User: The target is an archaeal DUF59 domain-containing protein, and the binder is an antibody Fv. How does the starting design sit?
Target: MATSEQTLQKIKETPYPRPLYAIAIEIKADWKNPSIHAVPYLDVLAVLPSIDSQYGLDSGSTIVVYFLSNALTWRGETARRIKEELNKMLKEVGEIDRVSTSVY
Starting design: VH: QVQLQQPGAELVKPGASVKLSCKASGYTFTNSDIHWVKQRPGRGLEWIGRILPINGKAAYNEKFKSKATLTVDKPSSTAYMALSSLTSADSAVYYCARVLLPGPPALDYWGQGTTLTVSS VL: QAVVTQESALTTSPGETVTLTCRSSTGAVTTSNYANWVQEKPDHLFTGLIGGTSDRFPGVPARFSGSLIGDKAALTITGGQTEDEAIYFCALWFLLYFVFGGGTKLTVL

The predicted pose of the binder on its target:
């Protein structure tokens, strides 16, 4: 109990940008009955260090997109904060990609 | 209504490259991913790859990794597939199809296909 | 690499019920494979019928239904019609990509 709560508090206190696997721990702690459509992507987030990491054929940013797209029913203060955090990461990666790749 | 518009035909010479287009309309382009599929007569369907318009990231079937390049142009809501070093084996019909986010992966709308003929 | 297998051909008659199946080489097909069924009619006309194993797309006739039967995905056409003569492909989702079956040619006599 105290160790689990201490670990969760340490994760919440980790400065941005937090590892995706740490964010996934907080998501699983808050979202008790996750949507069955979100679970596969949440499980992938739990093994990724960053939004730039690779999982098979895809980047972490792709996994975050699929997770967020399937997390509409996840609500509350923690959900709002983590969704904002993940969207900030997506925006930063997209801006970097635009500058560096001349995307259309 | 949702549409994926593809050119009907392309005729190219062996060794050339081609860029096939898929223009989406009737929905928010960044709320989907776009899948590309190859069909040759009698050979069924082959999944080529997928691209996410929101981040521009693509994933490829290993068989097509050196052949195909997927891109998007968000302002025009258009996905592209470039095929390089064309041979007669690349002669096929190429489809784009969408999977709307969120929800289960569902290939609900298909383009009408582009018939690519690689011929001297 | 997963291989998705379908019957190559089936024959039915108007008014009969026919079931097409879709098997994965990796094991039983589950709801996590989100089976899709796509109809191909002449002139390369592709129409999505079913996604998410059993969800009919808008405008698809109620005679088309999707399910899991044993270890396979299935498309059932209840009371088939002559216009149902087509090639039917299944596509199985393997986290972020699809694998297509070889297609089943359905003949309605």
């Amino acid at each position: 109990m105290a160790t689990s709560e201490q670990t969760l508090q340490k994760i919440k206190e980790t400065p941005y940008p937090r590892p995706l696997y740490a964010i996934a721990i907080e998501i699983k702690a808050d979202w008790k009955n996750p949507s069955i459509h979100a679970v596969p992507y949440l499980d992938v987030l739990a093994v990724l260090p960053s939004i730039d990491s690779q999982y098979g054929l895809d980047s972490g940013s792709t996994i975050v997109v699929y997770f967020l797209s399937n997390a509409l029913t996840w609500r509350g203060e923690t959900a709002r904060r983590i969704k904002e955090e993940l969207n900030k990461m997506l925006k930063e990666v997209g801006e970097i990609d635009r500058v560096s790749t001349s995307v259309y | 209504q949702v549409q994926l518009q593809q050119p009907g035909a392309e005729l190219v010479k062996p060794g050339a490259s081609v860029k096939l287009s898929c223009k989406a309309s009737g929905y928010t382009f960044t709320n989907s991913d776009i899948h590309w599929v190859k069909q040759r007569p009698g050979r069924g369907l082959e999944w080529i790859g997928r691209i996410l318009p929101i981040n521009g990231k693509a994933a490829y079937n290993e068989k097509f990794k050196s052949k195909a390049t997927l891109t998007v142009d968000k302002p025009s809501s258009t996905a592209y597939m470039a095929l390089s070093s064309l041979t007669s084996a690349d002669s096929a019909v190429y489809y784009c199809a969408r999977v709307l986010l969120p929800g289960p992966p569902a290939l609900d709308y298909w383009g009408q296909g582009t018939t690519l003929t690689v011929s001297s | 690499q997963a291989v998705v297998t379908q019957e190559s051909a089936l024959t039915t008659s108007p008014g009969e019920t026919v079931t097409l199946t879709c098997r994965s080489s990796t094991g039983a097909v589950t709801t996590s494979n989100y089976a899709n069924w796509v109809q191909e009619k002449p002139d390369h006309l592709f129409t999505g019928l079913i996604g998410g194993t059993s969800d009919r797309f808008p405008g698809v006739p109620a005679r088309f239904s999707g399910s899991l039967i044993g270890d396979k995905a299935a498309l059932t056409i209840t009371g088939g019609q002559t216009e149902d003569e087509a090639i039917y492909f299944c596509a199985l989702w393997f986290l972020l990509y699809f694998v297509f079956g070889g297609g089943t040619k359905l003949t309605v006599l």

Advisor: Structures and binding effects here are computed by a model, not measured. Numbering is sequential along each chain, not an antibody scheme. Binder residues carry HC (heavy chain) or LC (light chain); unmarked residues are the target's.

The Fv covers a largely helical face. HC R50 forms a salt bridge with D58, while LC L96 rests against Y41, D58 and Y66. HC L52 and HC L101 also pack against Y66. Hydrogen bonds link HC D33 to Y66, HC N55 to T62, the HC G103 backbone to N70, and LC Y34 to H37.

User: The first step is HC R50I, in CDR-H2. What happens?

Advisor: It scores far below the start, which remains the working design. Isoleucine is short and uncharged, so it cannot replace arginine's salt bridge to the D58 loop. No reliable bound arrangement is predicted.

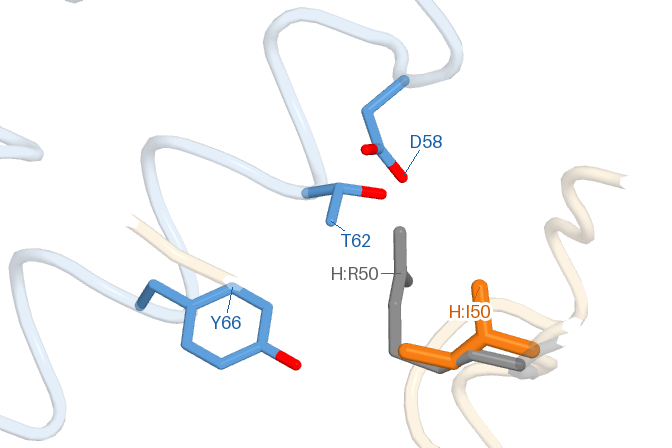
HC R50I, overlaid on the earlier pose near D58, T62 and Y66, with the old side chain gray, the new orange and target residues blue. In every panel, a dashed line is a polar contact in that particular model; the text follows the consensus of the predictions, so the two can differ.

User: What about HC L52F/N55A in CDR-H2, with LC Y34W in CDR-L1?

Advisor: These are expected to hurt badly and are dropped. They enlarge the leucine lying against T62, V65 and Y66, and remove the groups that hydrogen-bond to T62 and H37. Crowding or lost bonds could be responsible, but the pose is too uncertain to tell.

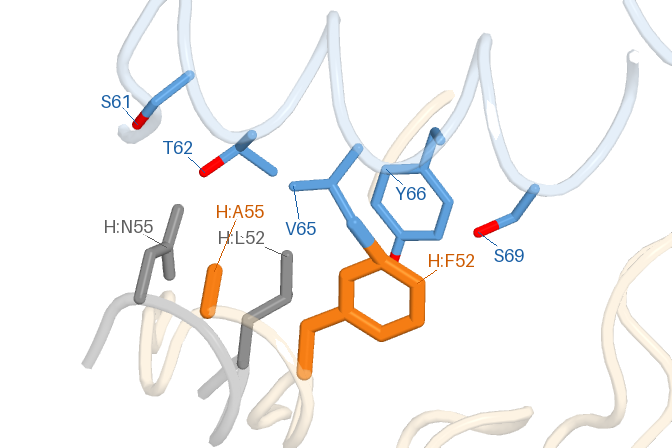
HC L52F/N55A beside T62, V65 and Y66.

User: And LC L96R, in CDR-L3?

Advisor: It scores far below the working design, with no dependable pose. Although D58 is nearby, the leucine also lies against the rings of Y41 and Y66, a site that probably suits a compact hydrocarbon better than a long, charged chain.

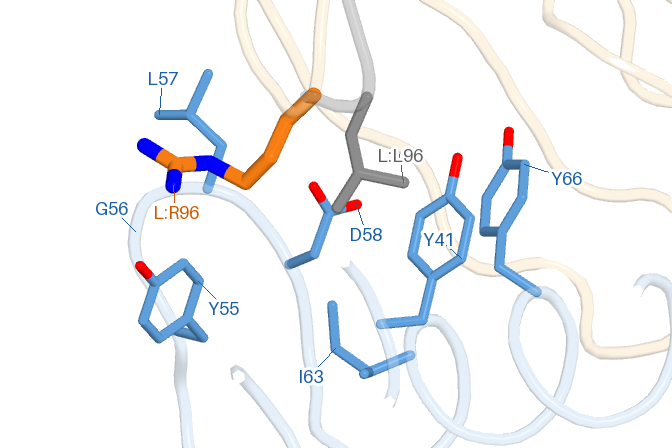
LC L96R, overlaid on the earlier pose near Y41, D58 and Y66.

User: How does HC N55D/P102L with LC L96W do?

Advisor: Far below the working design, again without a trustworthy pose. Aspartate puts charge beside T62, leucine replaces a rigid CDR-H3 proline touching N70 and L72, and tryptophan may overfill the space between the tyrosines. Their effects cannot be separated.

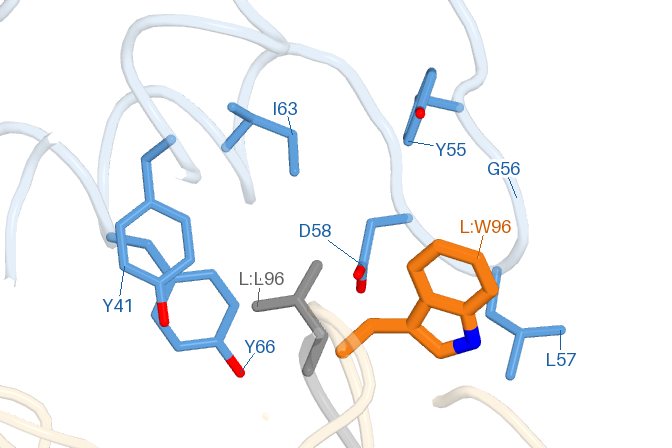
LC L96W among Y41, D58, I63 and Y66.

User: What does HC A106S do in CDR-H3?

Advisor: It is expected to help and joins the working design. Neither residue touches the target consistently. LC W93 gains packing against Y66, while HC L101 leaves S69 and HC P102 leaves L72. The added hydroxyl may adjust the loop, but the contacts don't establish why it helps.

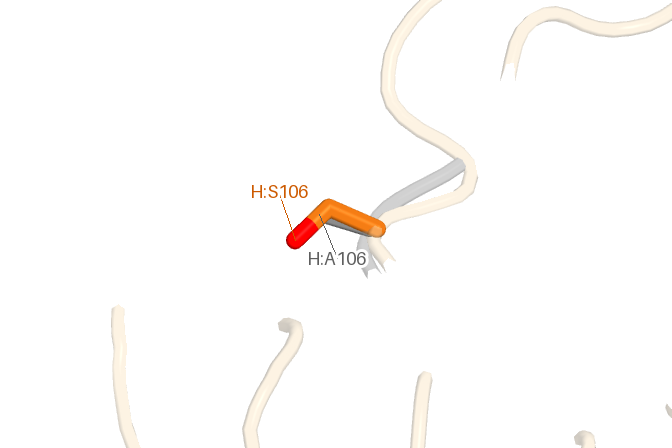
HC A106S, with no target residue close enough to draw.

User: Next is HC N55E with LC L95M, in CDR-L3.

Advisor: The pair scores below the working design. The asparagine by now only grazes the helix, whereas glutamate hydrogen-bonds to S61 and T62. Methionine trades leucine's Y55 contact for P40 and V44, retaining Y41, and HC I54 loses V65. New hydrogen bonds do not guarantee a better prediction.

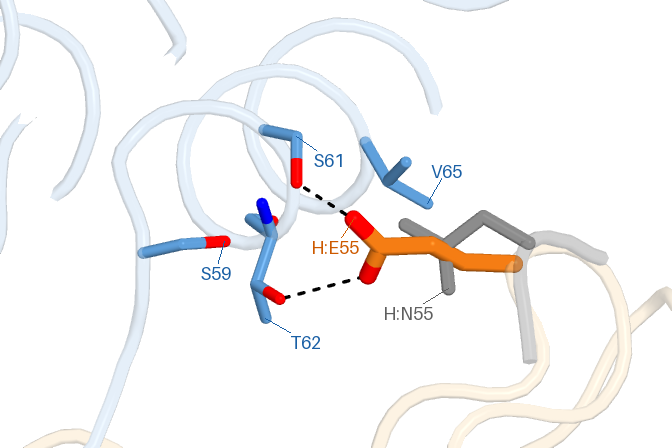
HC N55E near S59, S61, T62 and V65.

User: And HC P104S, in CDR-H3, with LC L96I?

Advisor: A large loss of binding is predicted. Serine gives up most of proline's packing against H37. Isoleucine keeps D58 and Y66 and reaches L57, but loses leucine's contacts with Y41 and I63. Either loss could matter.

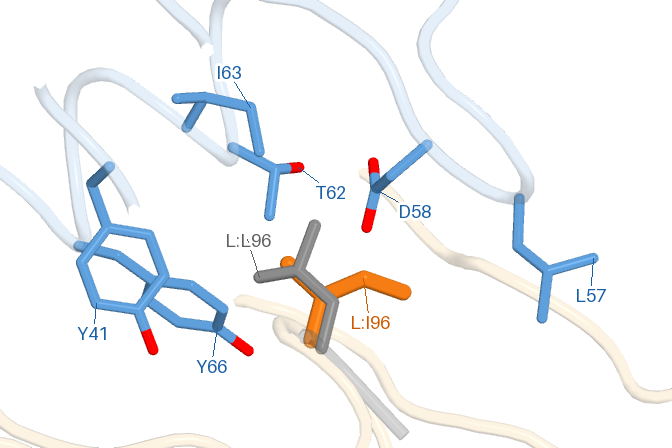
LC L96I among Y41, L57, D58, I63 and Y66.

User: How about HC L52Q with LC L96V?

Advisor: This scores below the working design. Polar glutamine makes no lasting contact where leucine covered T62 and V65, and the shorter valine misses Y41 and I63. New hydrogen bonds from LC W93 and LC L95 to Y41 apparently don't compensate.

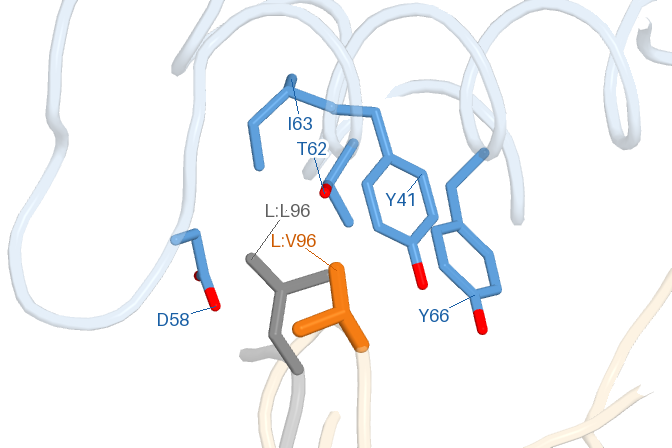
LC L96V near Y41, D58, I63 and Y66.

User: What follows from HC N55T/G103R?

Advisor: It scores above the working design, and both mutations carry forward. Threonine, like the asparagine, only brushes the target. Arginine loses glycine's backbone bond to N70, and HC P104 leaves H37. Elsewhere, HC R50 gains a hydrogen bond to Y66, as do LC W93 and LC L95 to Y41. The benefit may be indirect and can't be assigned to either mutation.

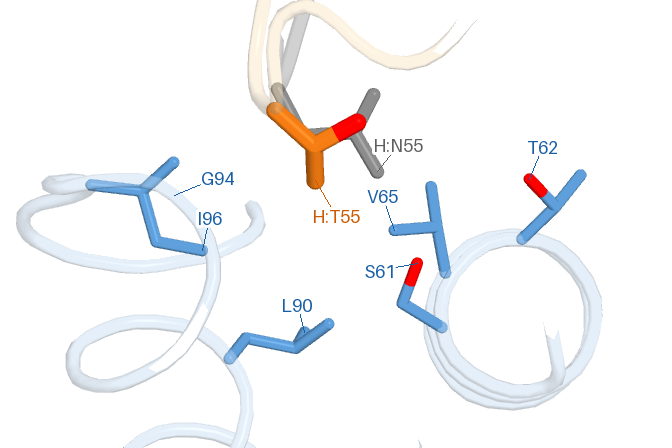
HC N55T near T62, V65, L90 and G94.

User: Now HC D33A/R103G, in CDR-H1 and CDR-H3, with LC L95I?

Advisor: This scores far above the working design and replaces it. Restoring glycine brings back the backbone bond to N70; HC L101 bonds there too, HC P104 returns to H37, and framework HC W47 meets L57. Alanine gives up aspartate's bond to Y66, and isoleucine largely releases Y41. A better-seated CDR-H3 or less buried charge could explain the gain, but no mutation is isolated.

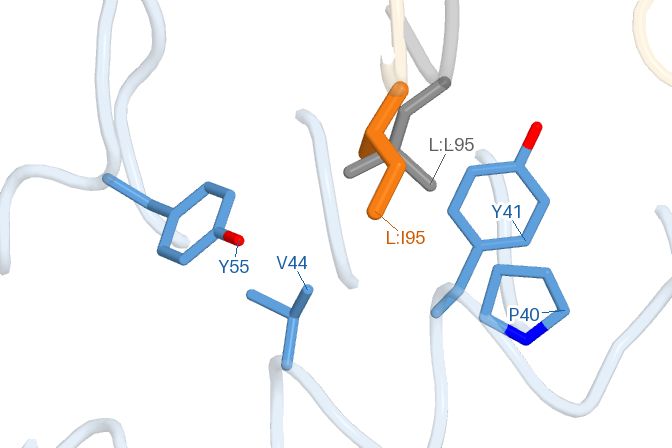
LC L95I beside P40, Y41, V44 and Y55.

User: What about HC R50Q alone?

Advisor: It is expected to hurt considerably. Glutamine hydrogen-bonds to Y66, but the salt bridge with D58 disappears. Since isoleucine also fares poorly here, arginine's charge and reach probably matter more than polarity alone.

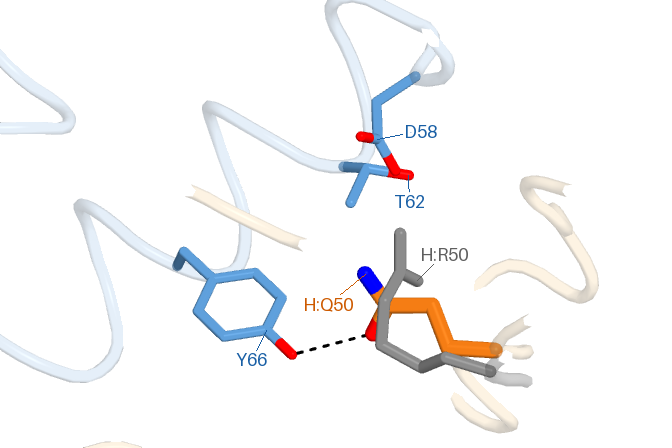
HC R50Q near D58, T62 and Y66.

User: And HC R50Q together with LC L96I?

Advisor: That also lands far below the working design. Glutamine again exchanges the salt bridge for contact with Y66, while isoleucine touches D58 and T62 but neither tyrosine. HC W47 and HC A59 lose L57, and HC L101 loses its N70 bond.

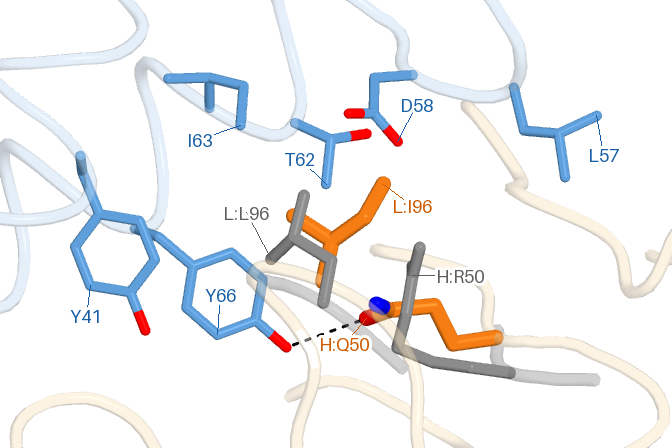
HC R50Q and LC L96I around Y41, D58, T62 and Y66.

User: How does HC A33N/I54W with LC I95L compare?

Advisor: It scores far below the working design. Asparagine bonds to Y66, tryptophan trades the CDR-H2 isoleucine's contact with I96 for V65, R98 and V99, and leucine reengages Y41. However, HC L101 loses N70 and LC L96 loses Y41, suggesting that the new contacts displace more useful ones.

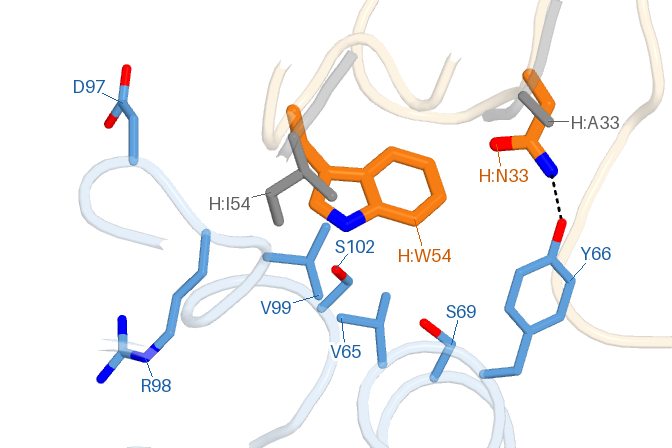
HC A33N/I54W near V65, Y66, R98 and V99.

User: What of HC L101S, in CDR-H3, with LC I95L/L96A?

Advisor: These are expected to hurt substantially. Serine still touches Y66 but lacks the backbone bond to N70, and alanine keeps only Y66, losing Y41 and D58. LC L95 spreads across Y41, Y55 and I63, yet that seems a poor substitute for the two leucines flanking Y66.

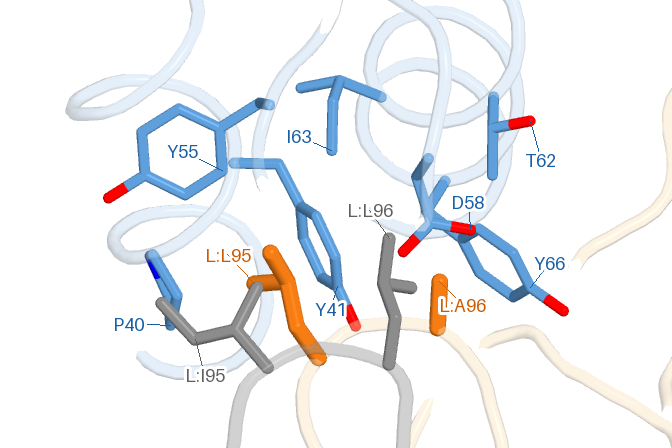
LC I95L/L96A among Y41, Y55, D58, I63 and Y66.

User: And HC A33D/S106A, which restores two starting residues?

Advisor: It scores below the working design. Aspartate regains its bond to Y66, and alanine, like serine, stays clear of the target. LC Y34 loses H37, and HC L101 loses N70. This supports keeping HC A33 and HC S106, without apportioning credit.

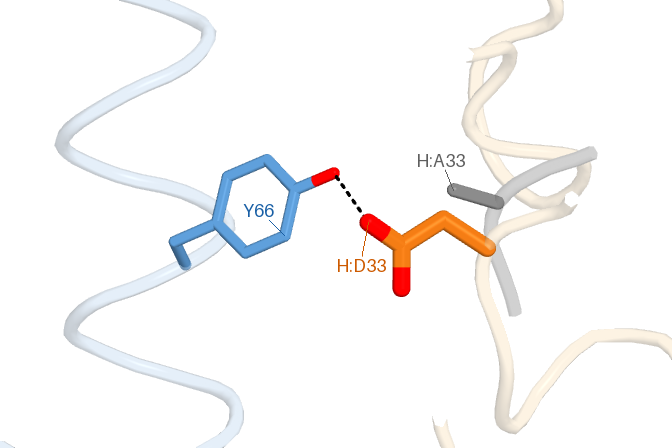
HC A33D beside Y66.

User: What does HC T55L with LC Y97H, in CDR-L3, do?

Advisor: It scores about level with the working design, which is retained. Leucine packs against S61 and V65 instead of threonine's E95, while histidine drops tyrosine's contact with L57. The changes may offset each other, or both may matter little.

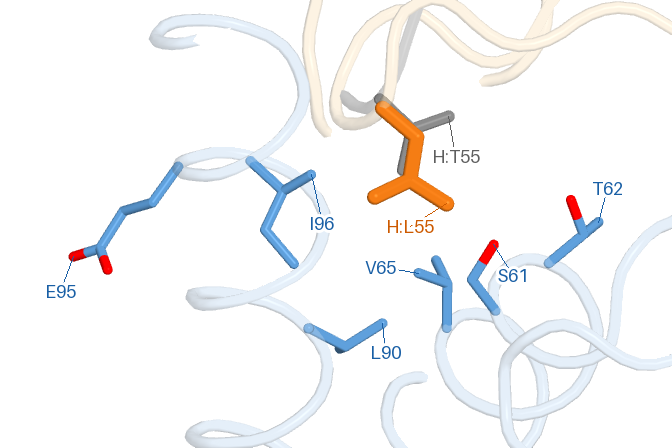
HC T55L near S61, V65 and E95.

User: And HC L101I with LC Y97E?

Advisor: Little change is expected, so neither is adopted. Isoleucine preserves the Y66 packing and N70 backbone bond and adds S69, as befits a similar hydrophobic residue. Glutamate still touches L57, suggesting that an aromatic ring is optional there.

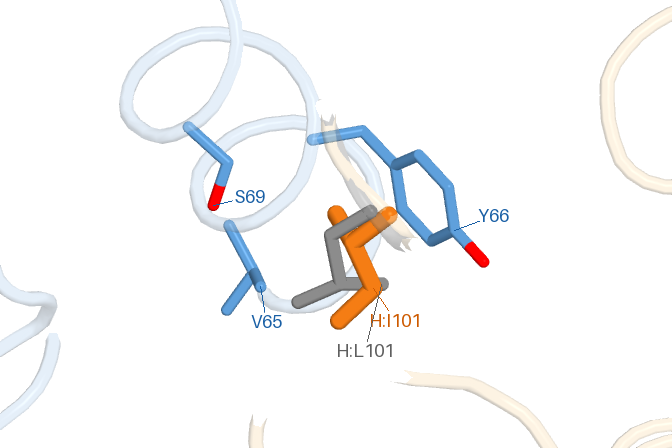
HC L101I beside V65, Y66 and S69.

User: How about HC T55N/P102Y with LC F57L, in CDR-L2?

Advisor: The scores are comparable, and the working design stands. Asparagine loosens threonine's contact with E95. Tyrosine, like proline, only skims S69 and N70, and neither residue at LC 57 makes sustained contact. These positions appear peripheral.

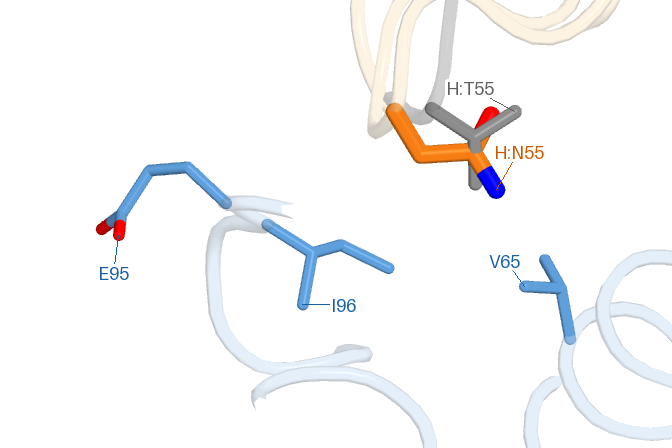
HC T55N near V65, E95 and I96.

User: Which design comes out best, and what does this target want?

Advisor: The best carries HC D33A/N55T/A106S and LC L95I. It scores far above the start, with a confidently predicted interface.
Final design: VH: QVQLQQPGAELVKPGASVKLSCKASGYTFTNSAIHWVKQRPGRGLEWIGRILPITGKAAYNEKFKSKATLTVDKPSSTAYMALSSLTSADSAVYYCARVLLPGPPSLDYWGQGTTLTVSS VL: QAVVTQESALTTSPGETVTLTCRSSTGAVTTSNYANWVQEKPDHLFTGLIGGTSDRFPGVPARFSGSLIGDKAALTITGGQTEDEAIYFCALWFILYFVFGGGTKLTVL

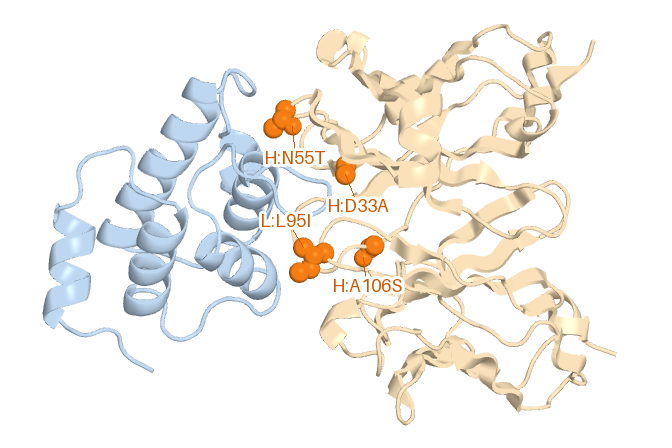
The final complex, with the target pale blue, the binder pale orange and side chains differing from the start as orange spheres.

The predictions most clearly favor arginine at HC 50, paired with D58, and leucine at LC 96, against Y41, D58 and Y66. Every variant replacing either scores lower, though most LC 96 replacements come with other mutations.

They also favor aliphatic side chains beside Y66: leucine at HC 52, and leucine or isoleucine at HC 101. HC G103 and HC L101 offer backbone bonds to N70, while HC P104 and LC Y34 hold H37. Around the edge, HC W47, HC A59 and LC Y97 meet L57, HC I54 meets I96, and HC K57 forms a salt bridge with E95. Small residues at HC 33 and HC 106, alanine and serine, accompany the best result; HC 55 and LC 97 appear more flexible in what they accept.

The predictions argue against neutralizing HC 50, charging or resizing LC 96, and pursuing extra hydrogen bonds at the expense of the central salt bridge and packing.